# Reading a Nanobody Interface on GlpE, One Side Chain at a Time

How does a binder hold a surface that is greasy in one spot and polar or charged a few atoms away? That is the problem posed by this site on GlpE, a bacterial thiosulfate sulfurtransferase. Nonpolar side chains form a pocket beside a helix, while serine, asparagine, histidine and acidic residues surround it. A side chain that suits one patch may be a poor neighbor for the next.

The binder is a nanobody, numbered sequentially along the chain shown. All structures and binding effects described here are computational predictions; none has been measured in the laboratory.

Target, GlpE: MNNFKRISTTDANELILRQTNLIDIRDQNSFNTRHIDNAINLNDENIESFIKEADKKIPTIVYCYHGHSSQNAAQYLSSMGFTEVYSVDGGFEDWKKSVI

Starting nanobody: QVQLVESGGGLVQAGGSLRLSCTASGRTSSINIVAWFRQAPGKEREFLATVDLIKGTTYYMDSVKGRFTISRDKGKNTVYLQMDSLKPEDTAVYYCTASPSPFSDIQYWGQGTQVTVSS

This is the structural model for those sequences.
Amino acid sequence: MNNFKRISTTDANELILRQTNLIDIRDQNSFNTRHIDNAINLNDENIESFIKEADKKIPTIVYCYHGHSSQNAAQYLSSMGFTEVYSVDGGFEDWKKSVI
Amino acid sequence: QVQLVESGGGLVQAGGSLRLSCTASGRTSSINIVAWFRQAPGKEREFLATVDLIKGTTYYMDSVKGRFTISRDKGKNTVYLQMDSLKPEDTAVYYCTASPSPFSDIQYWGQGTQVTVSS
Repeated sequence: MNNFKRISTTDANELILRQTNLIDIRDQNSFNTRHIDNAINLNDENIESFIKEADKKIPTIVYCYHGHSSQNAAQYLSSMGFTEVYSVDGGFEDWKKSVI
Repeated sequence: QVQLVESGGGLVQAGGSLRLSCTASGRTSSINIVAWFRQAPGKEREFLATVDLIKGTTYYMDSVKGRFTISRDKGKNTVYLQMDSLKPEDTAVYYCTASPSPFSDIQYWGQGTQVTVSS
């Protein structure tokens, strides 16, 4: 069972150019206001369906507001068989500043 | 609504052991995930380990796996971090956190406890 890895927003922006699971764990209002393109808003209501249906072999990138809560989520997904999981340092707040 | 207090930090020589405690008070019945982080001077907070209080499962980052062990006193709302084979690079402020689930944006933090490992 692998651990998740931490990545920068810069590296995350490069990684999402490949086929990935891009996961936003922020609350629904924050997600609806603005989120990274193609992100899935993951929460307790849809986690079981996501785990059942997702391709666990492609990279999975998890972000939250500031990069701390996403580490819990990233480790949980790793424990459920996702083979390459990342948590984004600085979260959405830093990611929106680093867009190239 | 939930308060966390870490204790058990201190000064220890390399190779030694410490046991940290994380005691929760307030509305603790909604808390299902406890995690430990640490922050060394000049570094970002580092995720170390987590326990699912419902399933009883634990997960450890490779940097601490085999040296750190989470345990729980069910009667005291307390989670422990047993730290063995301590190294100077383990010097940091250690924080416990608590969440309702792994995918909640709600995360409670303790104030931290200092661990200093001398060479």

In the starting model, the binder's third loop, CDR3, supplies much of the contact. Its Phe103 fills the pocket formed by target residues Leu42, Ile47, Ala73, Tyr76 and Leu77. Beside it, Pro102 lies against Tyr76 and Ser101 hydrogen-bonds to Asp44. Framework residue Phe47 covers Phe4, Gln71, Asn72 and Gln75, and CDR2 residue Tyr59 reaches Met1, Gln75 and Ser79. Each variant below is compared with the incumbent, the best design so far.

## CDR3 beside Asn72 and Asp44

Q: Ser99, near the start of CDR3, only grazes target Asn72. What happens with serine 99 to tyrosine?

A: A predicted loss, so the incumbent stays. Tyr99 does lie against Ser69 and Asn72, and Phe103 also reaches Ile25. But Tyr59 loses its hydrogen bond to Ser79, and Pro102 loses its backbone pairing with Ala73. The bulk of the new ring probably disturbs neighboring contacts.

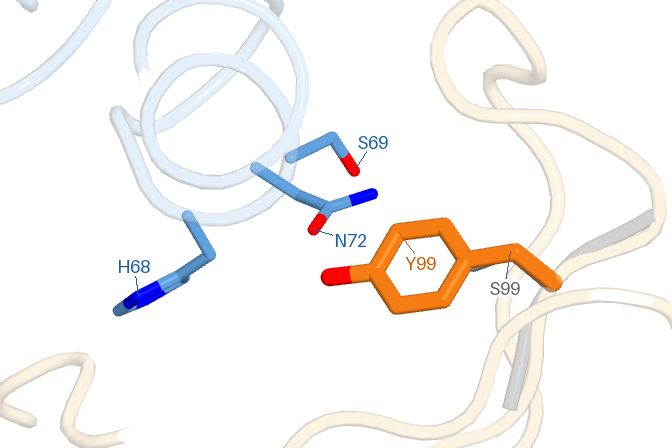
Serine 99 to tyrosine near target residues His68, Ser69 and Asn72, with the old side chain gray, the new one orange and the target's residues blue. Only one of the repeated predictions is pictured each time, with dashes for its possible hydrogen bonds; the text goes by what most predictions agree on, which may be fewer bonds.

Q: Ser101 hydrogen-bonds to target Asp44. How does the variant with serine 101 to leucine fare?

A: It brings a large predicted loss, and the incumbent is kept. The model gives no reliable placement for Leu101, so its contacts cannot be read. A likely reason is that leucine's nonpolar side chain cannot replace serine's hydrogen bond to an acid.

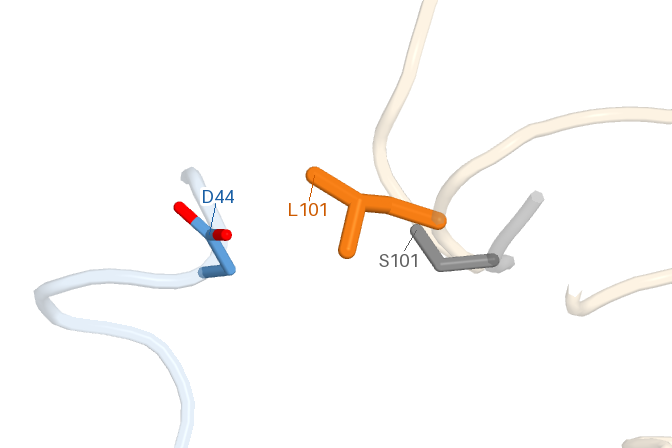
Serine 101 to leucine, shown with target residue Asp44.

Q: Glutamine is polar, like serine, but longer. What if serine 101 to glutamine is paired with serine 104 to alanine, where Ser104 makes only slight contact with target Ser69?

A: Again the predicted loss is large; the incumbent does not change. Gln101 keeps the hydrogen bond to Asp44 and adds contact with it, while Ala104 still just brushes Ser69. Asp105 gains contact with Ser69, but the backbone of Tyr60 loses its hydrogen bond to Asn3. Glutamine's extra size may fit poorly, though the two edits cannot be separated and the contacts do not account for so large a drop.

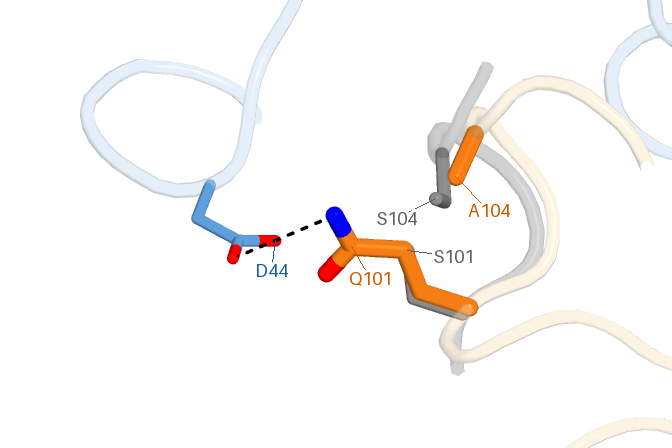
Serine 101 to glutamine, made together with serine 104 to alanine, near target residue Asp44.

## The CDR3 flank and the nonpolar pocket

Q: Asp105 lightly touches target Ile25, Arg26 and Ser69. Does aspartate 105 to glutamate, one carbon longer with the same charge, matter?

A: No real change is predicted, and the incumbent is retained. Glu105 rests against Tyr65 and hydrogen-bonds to that residue's backbone and to Ser69. The unchanged negative charge may explain why the swap is tolerated, but the contacts do not show why the added bonds bring no benefit.

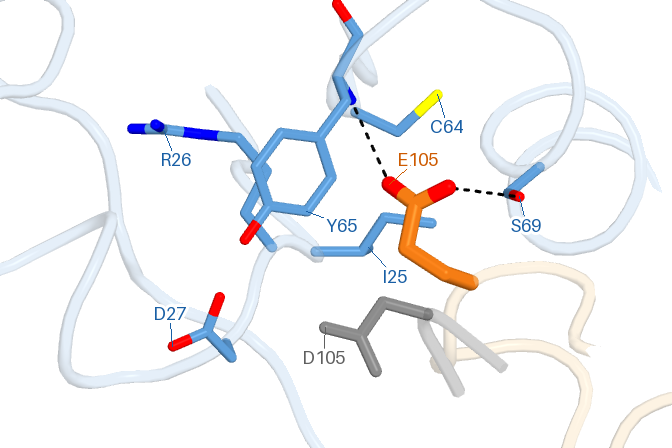
Aspartate 105 to glutamate near target residues Ile25, Arg26, Asp27, Cys64, Tyr65 and Ser69.

Q: Phe103 sits among Leu42, Ile47, Ala73, Tyr76 and Leu77 of the target. What does phenylalanine 103 to arginine do there?

A: A large predicted loss follows, leaving the incumbent in place. Arg103 has no dependable modelled position. The probable problem is charge: a nonpolar pocket offers little to compensate for burying a positive side chain.

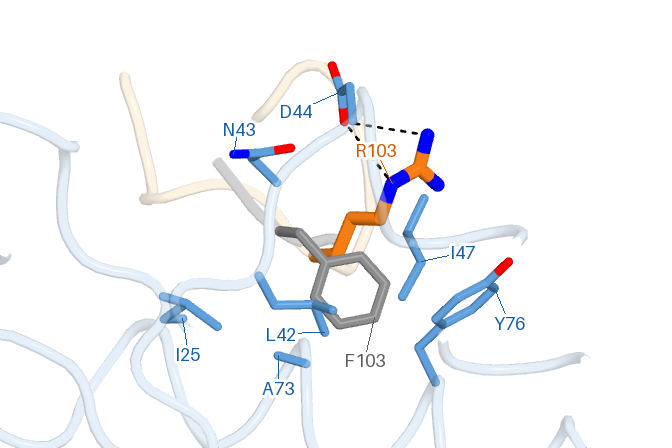
Phenylalanine 103 to arginine near target residues Ile25, Leu42, Asn43, Asp44, Ile47, Ala73 and Tyr76.

Q: Two lightly engaged CDR3 residues change together: serine 104 to aspartate and glutamine 107 to histidine. Ser104 brushes target Ser69; Gln107 brushes His68, Ser69 and Asn72. What is the result?

A: The pair gives a predicted loss, and the incumbent remains. Asp104 places a negative charge near the target's own Asp44, His107 makes no lasting contact, and Tyr60's backbone loses its hydrogen bond to Asn3. Repulsion between the two acids is a plausible contributor, but the pairing leaves each edit's share unknown.

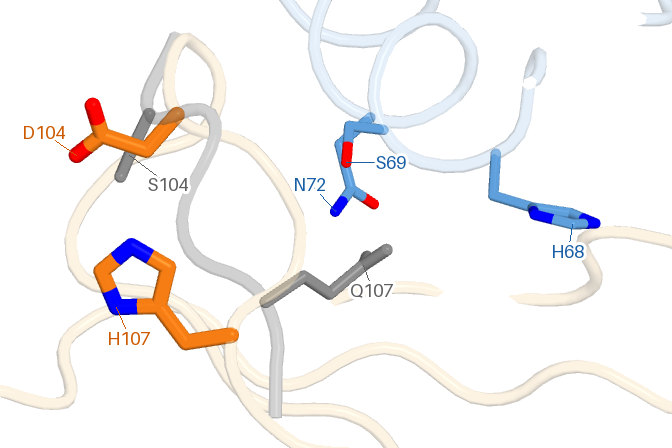
Serine 104 to aspartate and glutamine 107 to histidine near target residues His68, Ser69 and Asn72.

## The CDR3 tip over Tyr76 and Asp44

Q: Pro102 lies against target Tyr76 and pairs through its backbone with Ala73. What if the edit is proline 102 to arginine?

A: The prediction is a draw, so the incumbent is not replaced. Arg102 covers both Asn72 and Tyr76 but loses the pairing with Ala73. Elsewhere, Phe47's backbone gains a hydrogen bond to Gln71 and Thr50 gains one to Asn72, while Tyr59 loses its bond to Ser79 and Tyr60's backbone its bond to Asn3. These gains and losses may roughly cancel.

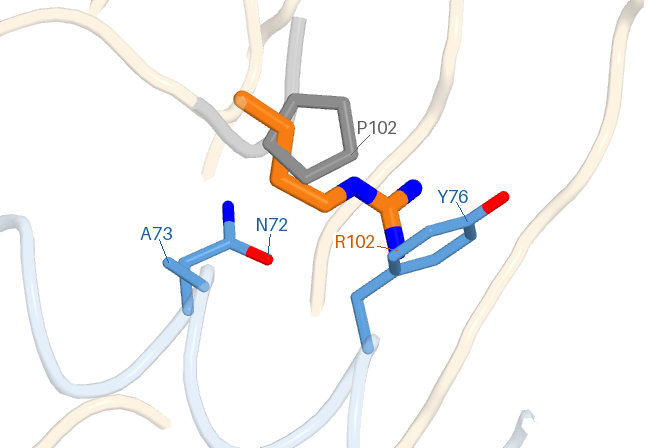
Proline 102 to arginine near target residues Asn72, Ala73 and Tyr76.

Q: Back at Ser101 and its hydrogen bond to Asp44, what does serine 101 to threonine do, given that threonine keeps the hydroxyl and adds a methyl group?

A: A predicted loss; the incumbent carries on. Thr101 makes only a glancing contact with Asp44, without the hydrogen bond, and Tyr59 also loses its bond to Ser79. Even this small increase in size may be unwelcome, a reading that also fits the larger leucine and glutamine.

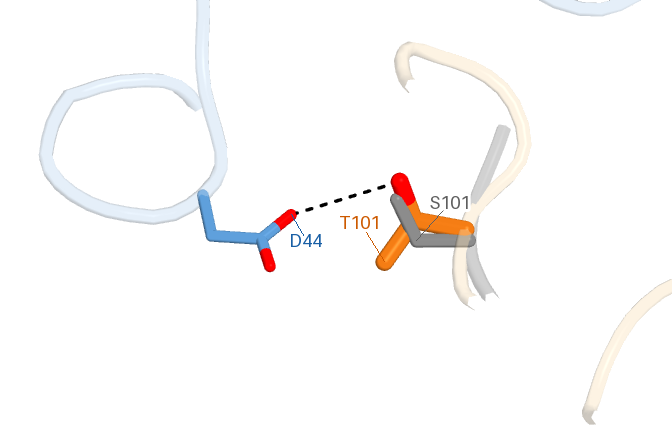
Serine 101 to threonine, shown with target residue Asp44.

Q: Now proline 102 to serine is combined with glutamine 107 to glutamate. Pro102 touches Tyr76 and pairs with Ala73; Gln107 has slight contact with His68, Ser69 and Asn72. How does the variant compare?

A: Here too there is a predicted loss, and the incumbent holds. Ser102 still meets Tyr76, but the backbone pairing with Ala73 is gone. Glu107 makes no stable contact, and Tyr60's backbone loses its bond to Asn3. Serine's small side chain may cover Tyr76 less well, though the edit at 107 could also contribute.

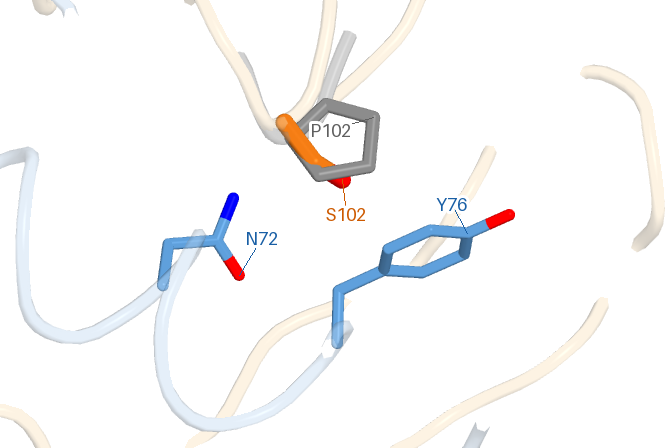
Proline 102 to serine, made together with glutamine 107 to glutamate, near target residues Asn72 and Tyr76.

## The pocket, CDR1 and the Asp105 flank

Q: Serine 99 to threonine is joined by phenylalanine 103 to lysine. Ser99 grazes Asn72, while Phe103 fills the pocket around Leu42, Ile47, Ala73, Tyr76 and Leu77. What follows?

A: The variant shows a large predicted loss, and the incumbent stands. Neither new residue can be placed with confidence. Lysine's positive charge is a likely poor match for the nonpolar pocket, as with arginine, but threonine's part cannot be isolated.

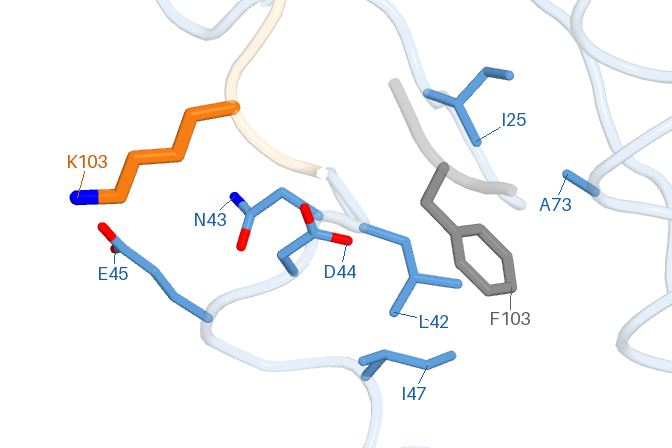
Phenylalanine 103 to lysine, laid onto the earlier design's pose, near target residues Ile25, Leu42, Asn43, Asp44, Glu45, Ile47 and Ala73.

Q: Alanine 35 to tyrosine, in CDR1, comes with aspartate 105 to asparagine, in CDR3. Ala35 slightly touches Asn72; Asp105 slightly touches Ile25, Arg26 and Ser69. What does the pair do?

A: It produces a large predicted loss, with no change of incumbent. The model cannot settle either side chain. Tyrosine is far bulkier than alanine and asparagine removes a negative charge; either could matter, and this variant cannot say which.

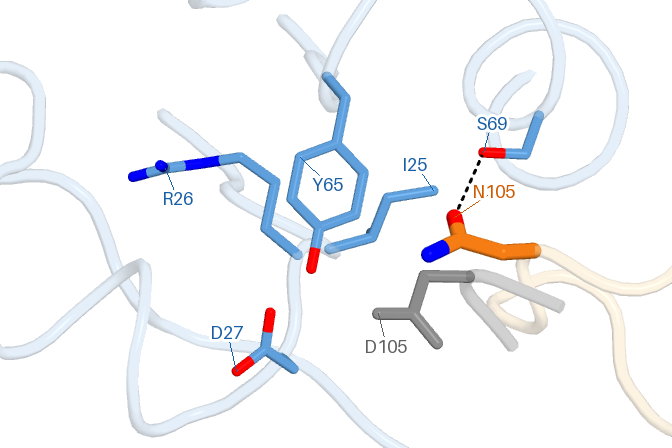
Aspartate 105 to asparagine, made together with alanine 35 to tyrosine, near target residues Ile25, Arg26, Asp27, Tyr65 and Ser69.

Q: Can the pocket around Phe103, lined by Leu42, Ile47, Ala73, Tyr76 and Leu77, take a negative charge through phenylalanine 103 to aspartate?

A: Once more, a large predicted loss, and the incumbent survives. Asp103 has no trustworthy modelled contacts. Since both positive and negative replacements do badly here, the likely common fault is placing charge where nonpolar contact is needed.

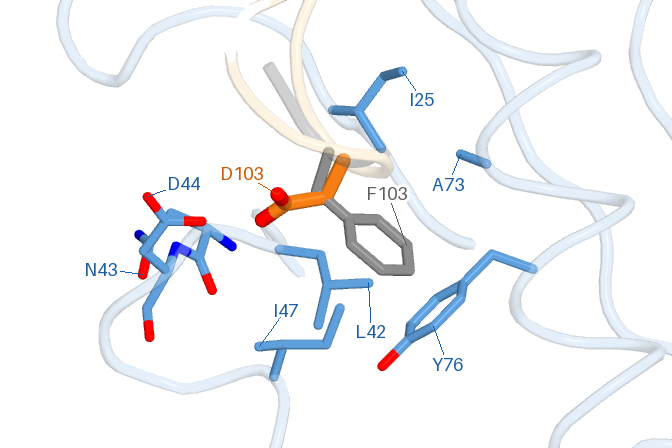
Phenylalanine 103 to aspartate near target residues Ile25, Leu42, Asn43, Asp44, Ile47, Ala73 and Tyr76.

## The CDR2 edge and the start of CDR3

Q: Tyr59 in CDR2 touches target Met1, Gln75 and Ser79 and hydrogen-bonds to Ser79. What is the effect of tyrosine 59 to histidine?

A: Nothing much is predicted to change, so the incumbent stays put. His59 keeps only the contact with Gln75. Histidine's smaller ring plausibly covers less surface, yet the contacts do not explain why losing the others costs so little.

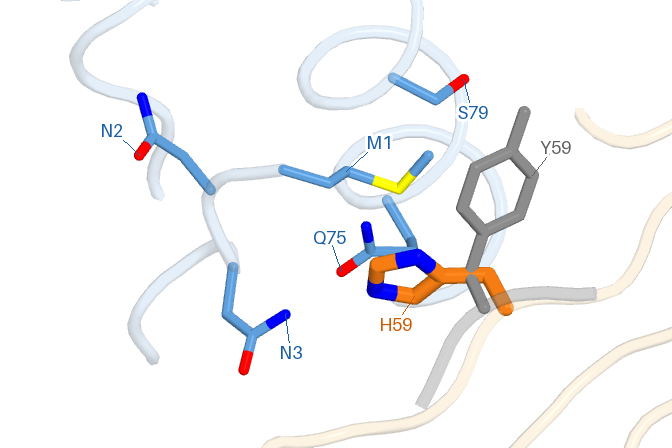
Tyrosine 59 to histidine near target residues Met1, Asn2, Asn3, Gln75 and Ser79.

Q: What does serine 99 to arginine do at the position that grazes Asn72?

A: A predicted loss, and the incumbent is unchanged. Despite its length, Arg99 only skims Ser69 and Asn72. Tyr59 loses its hydrogen bond to Ser79 and Pro102 its pairing with Ala73, as in the tyrosine variant. Size at this position is the probable shared cause.

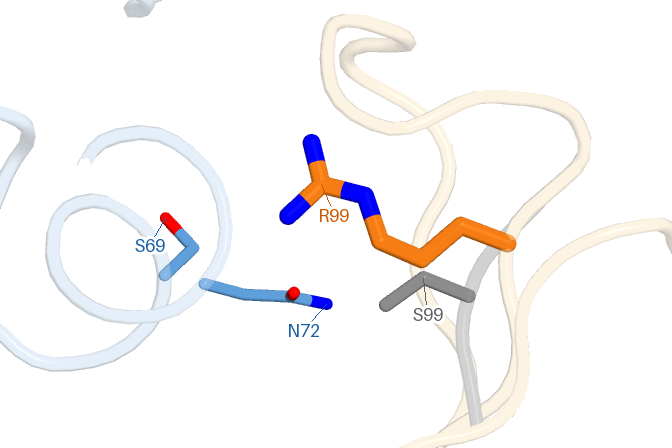
Serine 99 to arginine near target residues Ser69 and Asn72.

## From the Tyr76 contact to CDR2

Q: Pro102 touches Tyr76 and pairs with Ala73's backbone. What does proline 102 to tryptophan offer?

A: A predicted gain: this variant becomes the incumbent, and Trp102 is carried forward. The new side chain covers both Asn72 and Tyr76, although the backbone pairing is lost. Tryptophan's broad aromatic surface probably suits Tyr76; arginine touches the same two residues but lacks that ring.

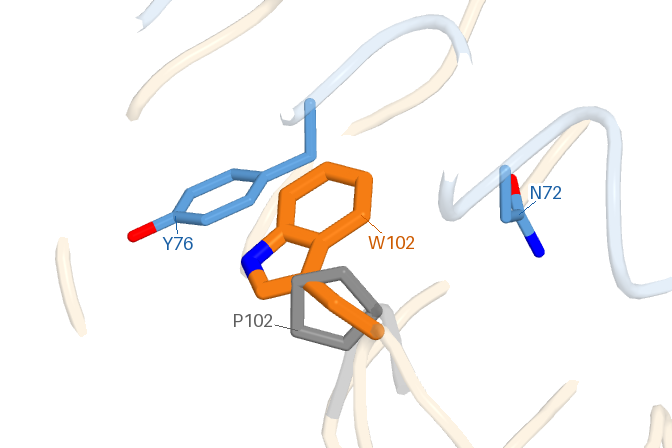
Proline 102 to tryptophan near target residues Asn72 and Tyr76.

Q: With Trp102 in place, threonine 58 to alanine is tried in CDR2. Thr58 has no lasting contact with the target. Does the edit register?

A: It does, as a further predicted gain, so Ala58 joins Trp102 in the new incumbent. Ala58 makes no lasting target contact either. The interface contacts therefore do not explain the improvement.

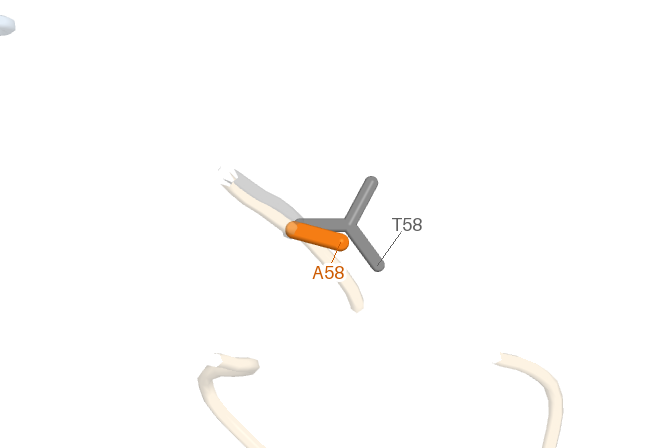
Threonine 58 to alanine, with no target residue close enough to be drawn.

## CDR3 along the helix, then CDR1

Q: Serine 99 to alanine and tryptophan 102 to valine are made together. Ser99 brushes Asn72; Trp102 covers Asn72 and Tyr76. What happens?

A: A large predicted loss, and the incumbent keeps its place. Val102 still touches Asn72 and Tyr76, while Ala99 has no stable contact. Valine's smaller, non-aromatic side chain may cover Tyr76 less fully, but the contacts do not explain the size of the drop, and the edits are not separated.

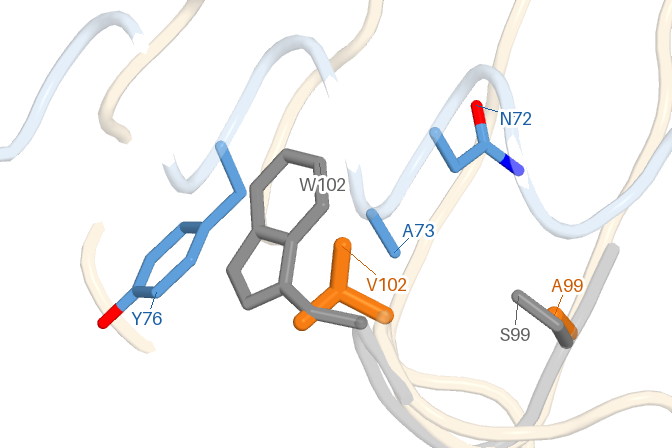
Tryptophan 102 to valine and serine 99 to alanine near target residues Asn72, Ala73 and Tyr76.

Q: In the incumbent, Phe103 contacts Ile25, Leu42, Asn43, Ile47, Ala73, Tyr76 and Leu77, while Gln107 has no steady partner. What if phenylalanine 103 to methionine is joined by glutamine 107 to isoleucine?

A: The pair earns a predicted gain, and both edits enter the incumbent. Met103 keeps Leu42, Asn43, Ile47 and Ala73 but gives up the rest. Ile107 now rests on His68 and Ser69, and Asp105 gains contacts with Arg26 and Cys64 and a hydrogen bond to Tyr65's backbone. Phe37 and Ile106 lose contacts with His68, and Ile106's backbone loses its bond to Ser69. Methionine remains nonpolar, which plausibly suits the pocket, but credit belongs to the pair.

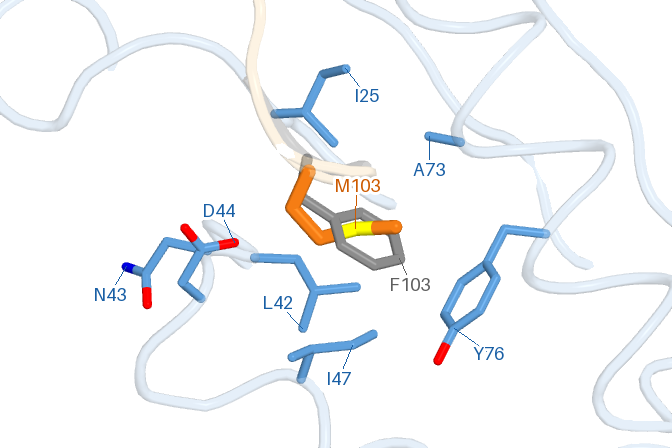
Phenylalanine 103 to methionine, made together with glutamine 107 to isoleucine, near target residues Ile25, Leu42, Asn43, Asp44, Ile47, Ala73 and Tyr76.

Q: Ile33 in CDR1 barely meets Asn72. Can isoleucine 33 to glutamine do more there?

A: The outcome is a large predicted loss, and the incumbent is kept. Gln33 does hydrogen-bond to Asn72 and lie against it, while Tyr59 loses contact with Gln75. Trading a nonpolar side chain for a polar one may carry a cost, but the target contacts do not explain its size.

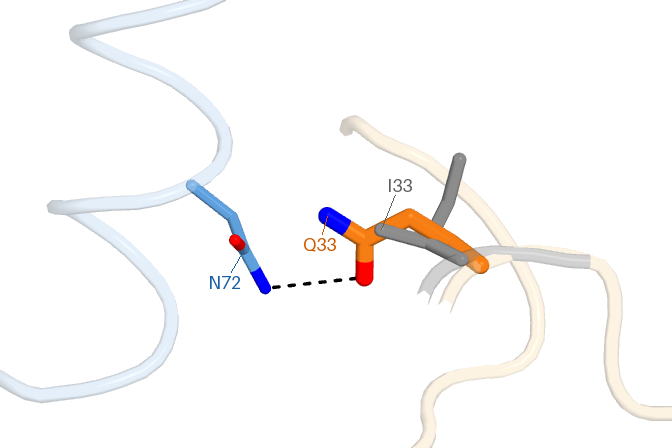
Isoleucine 33 to glutamine, shown with target residue Asn72.

## What this target wants from a binder

The overall best design carries tryptophan 102, alanine 58, methionine 103 and isoleucine 107, a large predicted gain over the start.

Final nanobody: QVQLVESGGGLVQAGGSLRLSCTASGRTSSINIVAWFRQAPGKEREFLATVDLIKGTAYYMDSVKGRFTISRDKGKNTVYLQMDSLKPEDTAVYYCTASPSWMSDIIYWGQGTQVTVSS

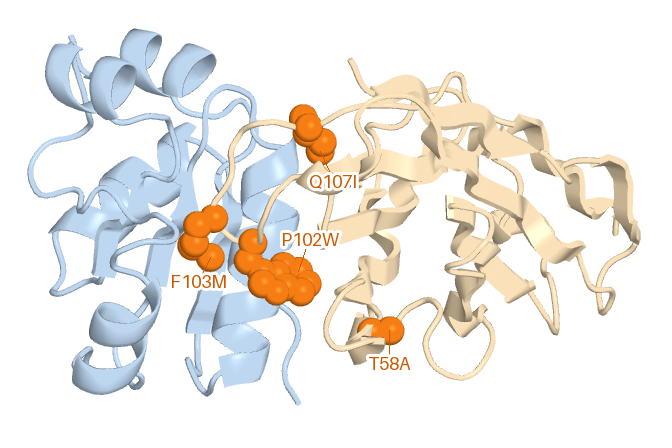
The whole final complex, with the target pale blue, the binder pale orange and the side chains that differ from the start as orange spheres.

The predictions favor an uncharged, nonpolar side chain at binder position 103, facing target Leu42, Ile47 and Ala73. Phenylalanine serves well and methionine is accepted alongside isoleucine 107; arginine and aspartate do badly alone, as does lysine in a pair. At 102, the predictions favor tryptophan's broad aromatic surface against Asn72 and Tyr76. Arginine merely matches proline there, while serine and valine appear only in losing pairs.

Position 101 favors small, polar serine beside Asp44. Leucine and threonine lose, and glutamine, tested in a pair, suggests that keeping the hydrogen bond is not enough. Position 99 likewise favors serine over bulky tyrosine or arginine. At 105, either acid is tolerated; asparagine is unresolved because it was tested with another edit. Added negative charge near Asp44 looks unwise, though that evidence also comes from a pair.

Around this core, Phe47 covers Phe4 and the helix, while framework backbone bonds to Arg6 and Asn3 add support. Tyr59 reaches the edge, but histidine is predicted to serve about as well. Isoleucine 107 is promising only as part of its pair, alanine 58 helps for reasons the contacts do not reveal, and isoleucine 33 is best left nonpolar. The broader lesson is to match each patch's chemistry and size: an extra contact or hydrogen bond does not by itself ensure a predicted gain.